The starting design is an 88-residue minibinder that lays its first strand alongside a strand of its target, the biotin synthesis protein BioC from Prochlorococcus. Everything said here about structures and binding comes from computed predictions, with nothing measured.

Target sequence: MMKMDSKKWNEKIKNNFNDAAYRYLEHSYIQKFFAKKVVQLIKELNPQKKGEWIDLGSGPGILADEIEKNFSSQKVARIDFSKKMLLENKLSSKKILWDLNNDLPPEINNCSLLTSNFCIHWLNKPEKIIKNWFSKLKSGGFLIISYPTKNCFPEWKDTCRKIDIEYSGLNFLCSKELLKDFKSTEIHYSEKFNYLENFEDVYKLFRSIKNIGAQSTNCKHKTVKELKKIQKFWPKNYNNTVNLSWQIEIQIIKKL

Starting binder sequence: DAIDRALDAVRAEKEKDGSNNNRGFSAVKREARGRTYVLVTAITYYTEDDKGVELVLLDADARVLATAPASSENYMGEFKAFGEEQLR

Here is the predicted structure of the unmutated complex.
């Protein structure tokens, strides 16, 4: 549960993206990995060339650029909340500055492909928003989403619970709740990806979390004593290193 | 569920070597002949640019039925071919 109202929370999210734009490119290995993976899936889907192809929450264009590289006849429109991020996109690309917490503009319709890579977990009501996106698809069109799930960071959550310290990471999505209003026949593809990241210690781990903006700003900063206690109780590998576990899902939703 | 069991089983097997490499485990559920299977891609990252990839087929109870090595560059296509051959 957020401690601030949705408007203040959305402004903090915007500020985090703006402050981290250059670091986003340096620390986006997972997003680049999933951009390539999504393109491979698009090749298998072979979406209709007629109709709009749109990347939602495009950021600096990681996925949209990868799509255009592999589909030379296609132009991918880029929609993002951040003007700074959109300016990082190719000058010739179609760019739309839009708050994705709102329904897409009504003139957007007849889409053959909608993609959103590591975006929807930032939205207030992602389950409602992706239904609106789906409504913009033409028959045979695809919506592809990738996102971290609520099963991320079990080591962090379990350690905090054990030592009675507040978990200060982001809370991610429940796939069951996210997809509840789609028919099973509309869910074309599902993939689950568990990624284990190894760190020398918790201090290096939390530095990484801060660099990618995965720490909640709603929570109180931890003291040195609290950080030392987290390090002490965090599960250790045999070589005394620590792990951080991510869970990412890809869903492809097809309009029949 | 079968996907989580398969991911846990493959992770546990890969962690037996005691290394501290970063690892990725991707899983897709498949239905064939009235049975549920899980195809897992297990990735070990040795460096930023060097990785090992293994493909694993499991049943719904996380029993390993088949494995195959895969190239670091083409493993997604090899994954599709592996799944089609094993589950045809």
């Amino acid at each position: 549960m957020m401690k601030m109202d949705s408007k203040k929370w959305n402004e903090k999210i915007k500020n985090n993206f703006n402050d981290a734009a250059y670091r986003y490119l340096e620390h986006s290995y997972i997003q680049k990995f999933f951009a390539k993976k999504v393109v491979q899936l698009i090749k298998e889907l072979n979406p209709q060339k007629k109709g709009e192809w749109i990347d939602l929450g495009s950021g600096p264009g990681i996925l949209a650029d990868e799509i255009e590289k592999n589909f030379s006849s296609q132009k991918v429109a880029r929609i993002d909340f951040s003007k700074k991020m959109l300016l990082e996109n190719k000058l010739s690309s179609k760019k739309i500055l839009w708050d994705l917490n709102n329904d897409l503009p009504p003139e957007i319709n007849n889409c053959s492909l909608l993609t959103s890579n590591f975006c929807i977990h930032w939205l207030n009501k992602p389950e409602k928003i992706i239904k609106n996106w789906f409504s913009k698809l033409k028959s045979g069109g695809f919506l592809i989403i990738s996102y971290p799930t609520k099963n991320c960071f079990p080591e962090w959550k379990d350690t905090c619970r054990k030592i009675d310290i507040e978990y200060s990471g982001l809370n991610f999505l429940c796939s069951k709740e996210l997809l509840k209003d789609f028919k099973s026949t509309e869910i074309h593809y599902s993939e689950k990806f568990n990624y284990l990241e190894n760190f020398e210690d918790v201090y290096k781990l939390f530095r990484s979390i801060k660099n990618i903006g995965a720490q909640s700003t709603n929570c109180k900063h931890k003291t040195v004593k609290e950080l030392k206690k987290i390090q002490k109780f965090w599960p250790k590998n045999y070589n005394n290193t620590v792990n951080l576990s991510w869970q990412i899902e890809i869903q492809i939703i097809k309009k029949l | 569920d079968a996907i989580d069991r398969a991911l846990d089983a493959v992770r546990a097997e890969k962690e037996k070597d005691g290394s501290n490499n970063n690892r990725g485990f991707s899983a897709v559920k498949r239905e064939a002949r009235g049975r549920t299977y899980v195809l897992v891609t297990a990735i070990t990252y040795y460096t930023e640019d060097d990785k090992g990839v293994e493909l694993v087929l499991l049943d719904a109870d996380a029993r390993v039925l088949a494995t195959a090595p895969a190239s670091s560059e083409n493993y997604m296509g090899e994954f599709k071919a592996f799944g089609e051959e094993q589950l045809r």

Binder Arg23, Phe25 and Ala27 make backbone hydrogen bonds with target Leu196, Asn194 and Lys192, respectively. On the same binder strand, Ser26 hydrogen-bonds to target Glu191 and touches Phe193, while Val28 rests on target Tyr189 and Glu191. Binder Asn22, in the preceding loop, engages target Tyr195, Glu197 and the backbone of Asn198.

The binder's first helix gathers Ile3, Leu7 and a salt-bridging Asp4 around target Lys192, and sets Arg11 against target Leu196. From its second strand, Ile43 meets target Phe33, and Tyr45 meets target Tyr29 and Tyr195. Its second helix puts Met76 against target Lys37 and Gln40. Each mutant is made from, and compared with, the best binder so far, which I call the incumbent.

The first mutant combines Asn22 to Asp, Arg23 to Glu and Ser26 to Thr, and predicted binding is reduced. Asp22 keeps the hydrogen bonds of the asparagine but leaves target Glu197, and Glu23 preserves the strand pairing. Thr26 adds contacts with target Glu191 and the Lys192 backbone, and binder Arg11 finds a salt bridge to target Glu155, yet binder Ile3 and Val28 lose their packing. Extra negative charge near target Glu197 may contribute, though the three effects cannot be separated.

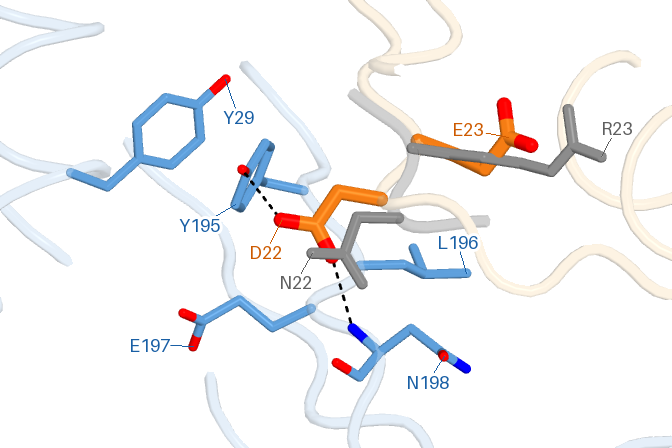
Asn22 to Asp and Arg23 to Glu near target Tyr29 and Tyr195 through Asn198, with old side chains in gray, new ones in orange and target residues in blue. Throughout, dashed lines are the polar contacts of just the one model drawn; a bond that most other predictions lack is treated as absent in the text.

With Asp4 to Thr, Asn20 to His and Ile43 to Leu, the design comes out far behind in the prediction. It has no reliable placement on the target, so I can only reason from the old contacts. Threonine cannot replace the salt bridge to target Lys192, and leucine changes the shape presented to target Phe33. Either seems a likelier cause than the change at loop residue Asn20, which only grazes the target.

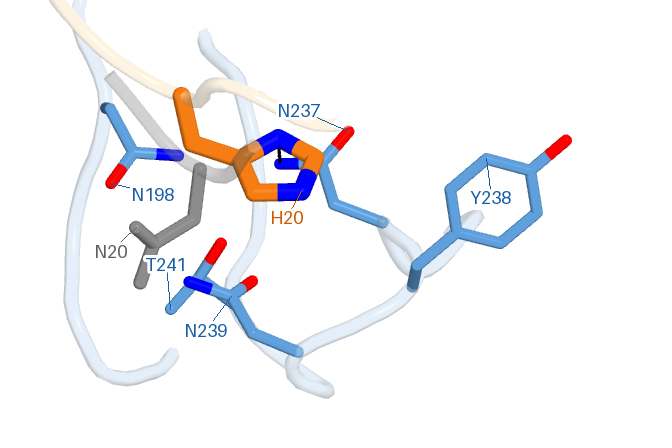
Asn20 to His, with target Asn198, Asn237, Tyr238, Asn239 and Thr241.

Ile43 to Val, on its own, gives a much poorer predicted binder, again without a dependable pose. Valine keeps the branching that suits a strand and is just one carbon smaller. I infer that the full reach of isoleucine matters, whether for meeting target Phe33 or for packing the binder itself.

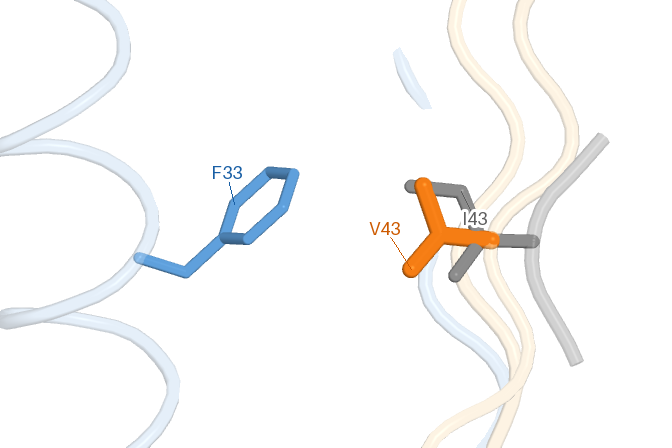
Ile43 to Val beside target Phe33.

Changing Ala27 to Gly greatly improves predicted binding. The backbone hydrogen bond from this strand position to target Lys192 is there before and after, and the gains appear in the binder's first helix. Asp4 now lies against target Lys192 and hydrogen-bonds to target Gln247, while Leu7 reaches target Asn194. Glycine usually costs a strand some stability, but removing the methyl group may let the helix settle closer. This mutant becomes the incumbent.

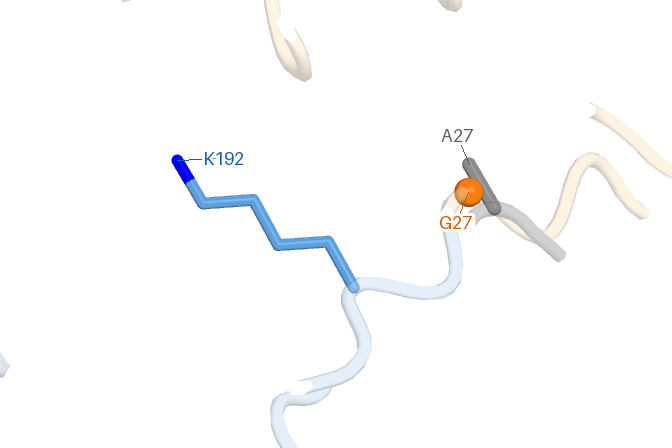
Ala27 to Gly beside target Lys192.

Ile3 to Val, Gly24 to Ser and Phe25 to Tyr together reduce predicted binding sharply. Val3 still leans on target Lys192, Tyr25 still pairs with target Asn194, and Ser24, like the glycine, only skims the nearby aromatic rings. Binder Lys80 gains a salt bridge to target Glu44, but binder Asn22 and Tyr45 both lose hold of target Tyr195. A hydroxyl at position 24 may suit that aromatic surface poorly, although the other two mutations could also be responsible.

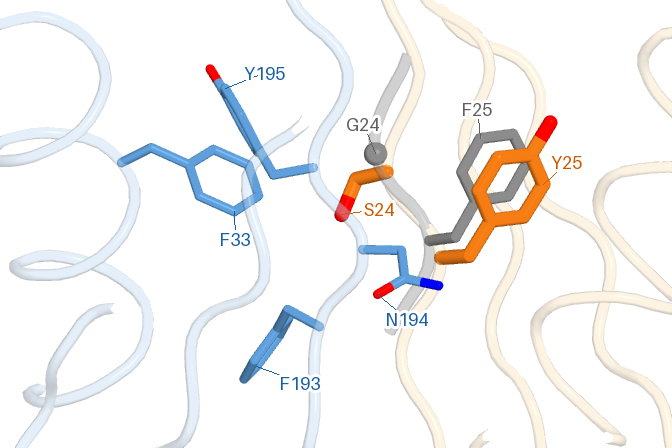
Phe25 to Tyr and Gly24 to Ser, with target Phe33, Phe193, Asn194 and Tyr195.

The mutant carrying Leu7 to Lys, Glu15 to Met and Asn22 to Asp falls far behind in the prediction, and its position on the target is uncertain. In the incumbent, Leu7 sits against target Lys192 and Asn194, so a lysine there would trade hydrophobic packing for a positive charge beside another. That is a plausible cause, but it comes mixed with the loop change and the replacement of helical Glu15, which hardly reaches target Leu196.

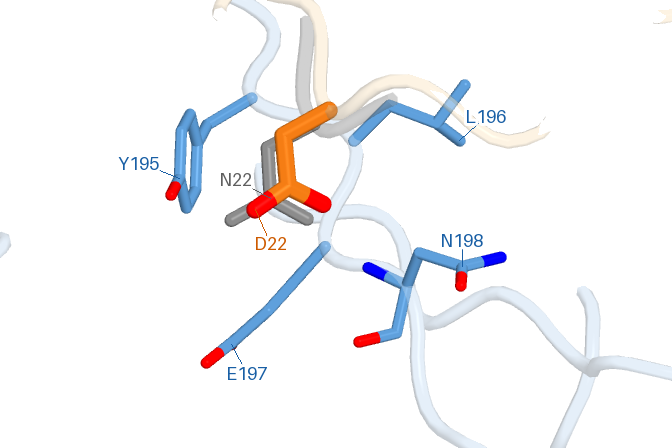
Asn22 to Asp, with the mutant superimposed on the earlier design's pose, near target Tyr195, Leu196, Glu197 and Asn198.

Asn20 to Gly makes a poorer predicted binder. The asparagine merely brushes target Asn198, Asn239 and Thr241, whereas the glycine gains a hydrogen bond from its backbone to target Asn198. The contacts therefore do not explain the loss, though a more flexible loop might.

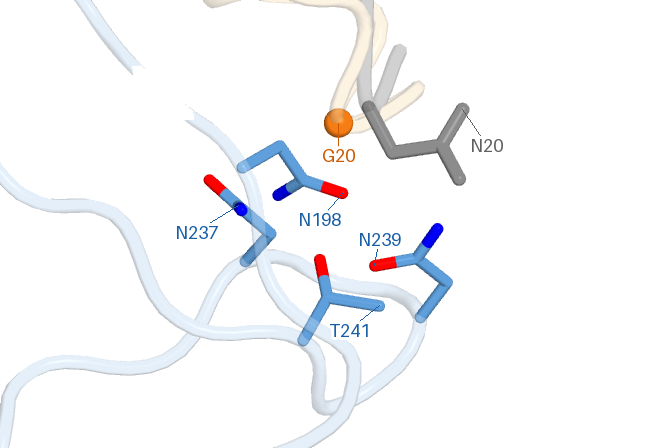
Asn20 to Gly, with target Asn198, Asn237, Asn239 and Thr241.

For Asn22 to Phe, predicted binding is greatly reduced, and no trustworthy pose emerges. A phenyl ring cannot supply the asparagine's hydrogen bonds to target Tyr195 and the backbone of Asn198. It may also be too bulky for the place where the binder's loop enters the paired strand.

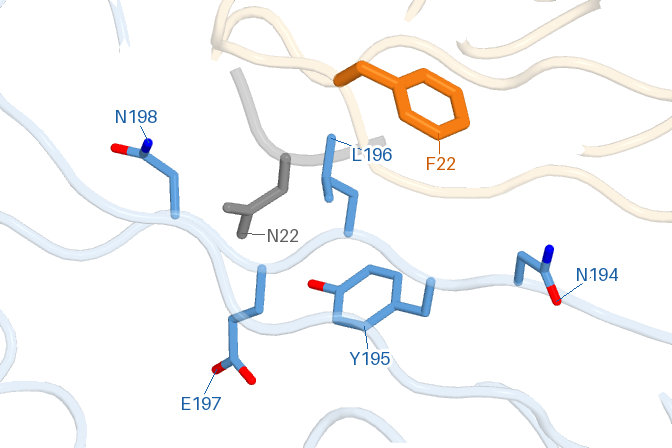
Asn22 to Phe, overlaid on the earlier design's pose, alongside target Asn194 through Asn198.

Combining Asp8 to Pro, Asn20 to Gln and Asn22 to Ser leaves the design far behind in the prediction. The binder shifts: Ser22 holds no lasting contact, Gln20 just reaches target Glu200, and Pro8 loses the aspartate's faint touch on target Asn194. Binder Asp1, Ile3 and Asp4 give up contacts with target Lys192 as the helix slides toward target Asn194 and Leu196. Proline could distort that helix, and serine may be too short to secure the loop.

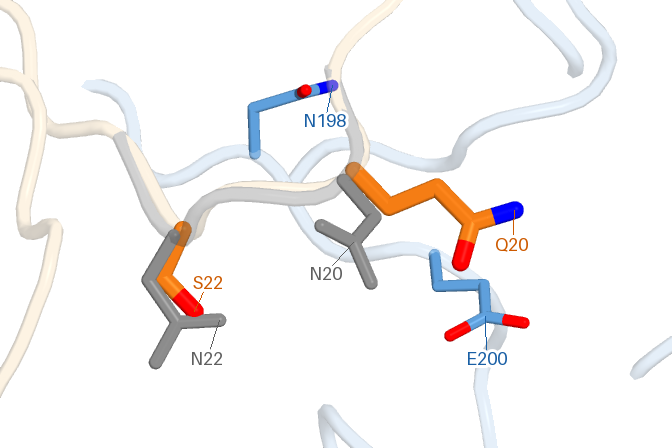
Asn22 to Ser and Asn20 to Gln near target Asn198 and Glu200, with the old binder superimposed on the new pose.

Arg23 to Ile yields a much poorer predicted binder. The backbone hydrogen bond to target Leu196 survives, but the binder sits differently. Since isoleucine is normally comfortable in a strand, the arginine's length or charge may help set the orientation, although the contacts do not show how.

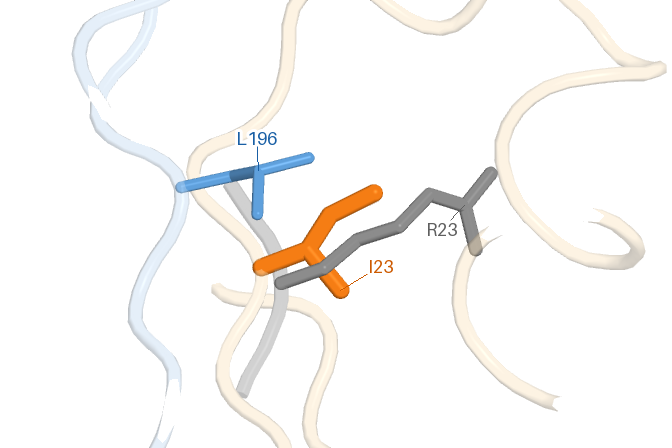
Arg23 to Ile beside target Leu196.

Predicted binding drops steeply with Asp1 to Ile, Arg23 to Ala and Gly27 to Lys, and the complex cannot be modelled with confidence. Each mutation has a possible cost. Ile1 removes the salt bridge from the binder's first residue to target Lys192, Ala23 truncates a strand residue already sensitive to replacement, and Lys27 puts bulk and positive charge opposite that same target lysine.

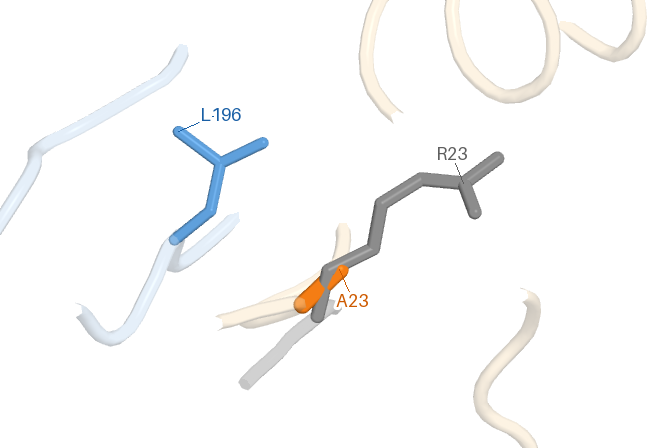
Arg23 to Ala, overlaid on the earlier design's pose, beside target Leu196.

With Asn22 to Asp, Gly24 to Met and Lys80 to Pro, the design comes out ahead in the prediction. Where Gly24 scarcely meets the target, Met24 extends from the strand onto target Phe33, Phe193 and Tyr195. Asp22 keeps the bond to the target's Asn198 backbone, although it and binder Tyr45 lose contact with target Tyr195. In the second helix, Pro80 grazes target Glu44, where the lysine has no persistent contact. A flexible hydrophobic chain filling an aromatic hollow is the most appealing explanation, but no mutant isolates it. All three mutations join Gly27 in the new incumbent.

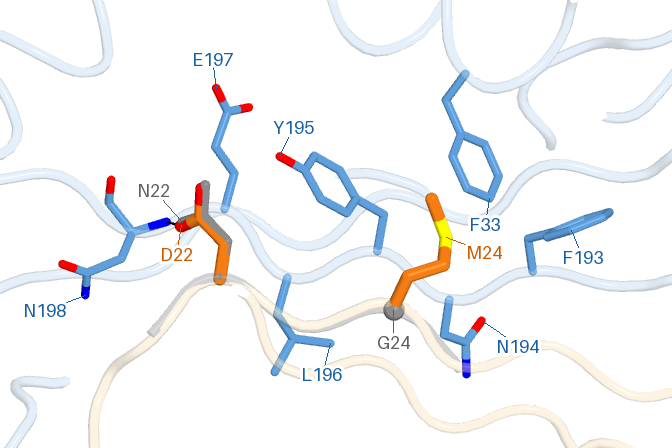
Asn22 to Asp and Gly24 to Met, with target Phe33 and Phe193 through Asn198.

Arg11 to Leu, Ser26 to Ile and Tyr45 to Ile produce a far poorer predicted binder with no well-defined pose. In the incumbent, Arg11 lies on target Leu196, Ser26 hydrogen-bonds to target Glu191, and Tyr45 both touches and hydrogen-bonds to target Tyr29. The aliphatic replacements cannot make those side-chain bonds, which suggests that hydrophobicity alone is a poor substitute somewhere in this set.

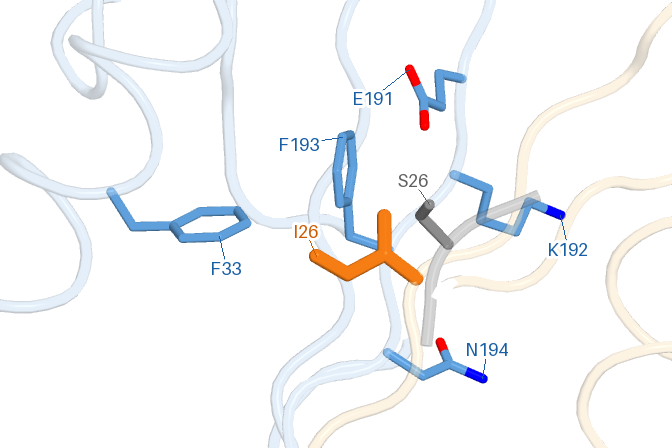
Ser26 to Ile, overlaid on the earlier design's pose, with target Phe33 and Glu191 through Asn194.

For Gly77 to Glu, predicted binding is improved. Both residues make only glancing contact with target Gln40, so the contacts offer no explanation. Glutamate favors a helix more than glycine does and may steady the binder's second helix next to Met76. The incumbent now carries Glu77 as well.

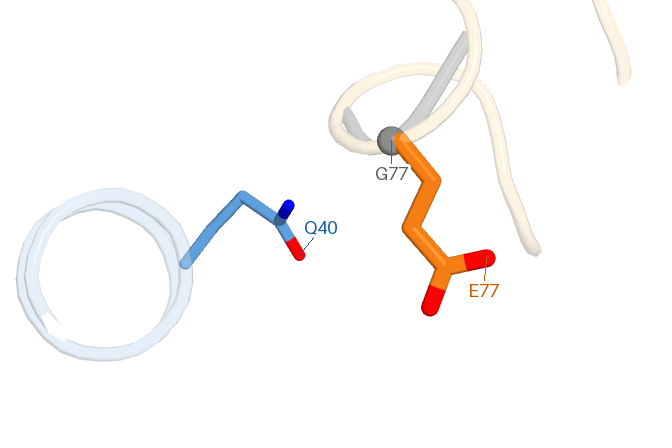
Gly77 to Glu beside target Gln40.

Gly27 to Tyr comes out far behind in the prediction. The backbone hydrogen bond to target Lys192 disappears, leaving the tyrosine only loosely against that residue and target Phe193. The binder moves, and its Asp1, Ile3 and Asp4 lose their salt bridges or packing with the lysine. Together with glycine's advantage over alanine, this suggests there is little room for a side chain here.

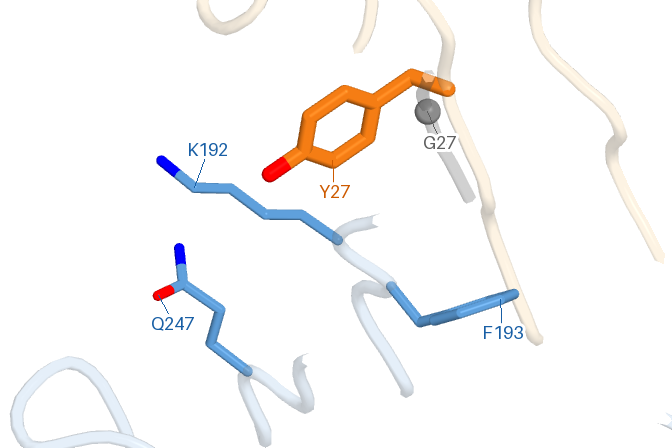
Gly27 to Tyr, with target Lys192, Phe193 and Gln247.

Asp4 to Ser, Leu7 to Val and Phe25 to Asn together reduce predicted binding greatly, leaving no credible placement. Serine lacks the charge that Asp4 offers target Lys192 and may fall short of target Gln247. Valine has less reach toward target Lys192 and Asn194, and Asn25 lacks the ring that rests on target Leu196. Any of these could loosen the interface.

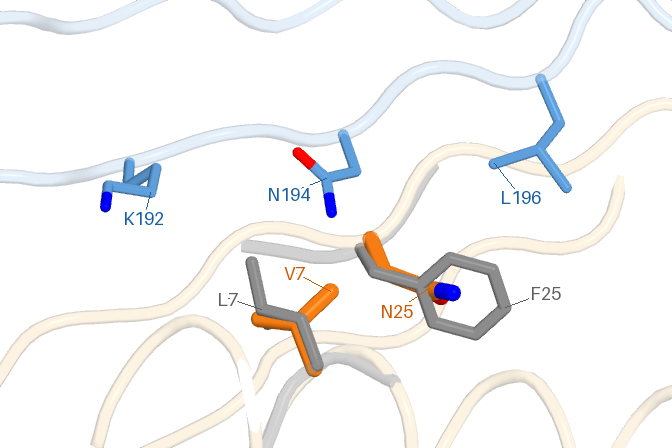
Phe25 to Asn and Leu7 to Val, overlaid on the earlier design's pose, with target Lys192, Asn194 and Leu196.

The best design overall carries Asn22 to Asp, Gly24 to Met, Ala27 to Gly, Gly77 to Glu and Lys80 to Pro. It is a far better predicted binder than the start, and its interface is modelled with confidence.

Final binder sequence: DAIDRALDAVRAEKEKDGSNNDRMFSGVKREARGRTYVLVTAITYYTEDDKGVELVLLDADARVLATAPASSENYMEEFPAFGEEQLR

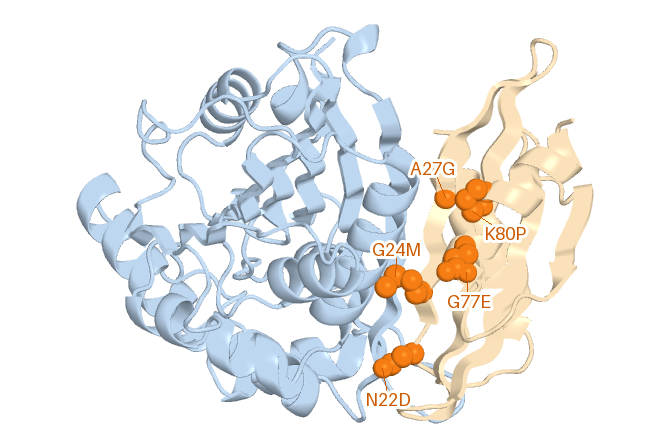
The whole final complex, with the target in pale blue, the binder in pale orange and the side chains that differ from the start as orange spheres.

Against this target, the predictions favor a binder strand whose positions 23, 25 and 27 pair with target Leu196, Asn194 and Lys192. Side chains matter even there: single mutations support glycine at 27 and arginine over isoleucine at 23. They also support isoleucine over valine at 43, against target Phe33, and glutamate over glycine at helical position 77. The binder's loop does best with polar residues, Asn20 and either Asn or Asp at 22, next to target Asn198.

With less certainty, because the mutations come in groups, the predictions favor methionine at binder position 24, which in the final design lies among target Phe33, Phe34, Phe193 and Tyr195. They likewise favor acidic residues at 1 and 4 and aliphatic ones at 3 and 7 around target Lys192, phenylalanine at 25 on target Leu196, and a small hydrogen-bonding residue at 26 for target Glu191. They argue against bulk at binder position 27, a ring at 22, glycine at 20, a shorter side chain at 43, proline within the first helix, and changes that loosen the grip on target Lys192.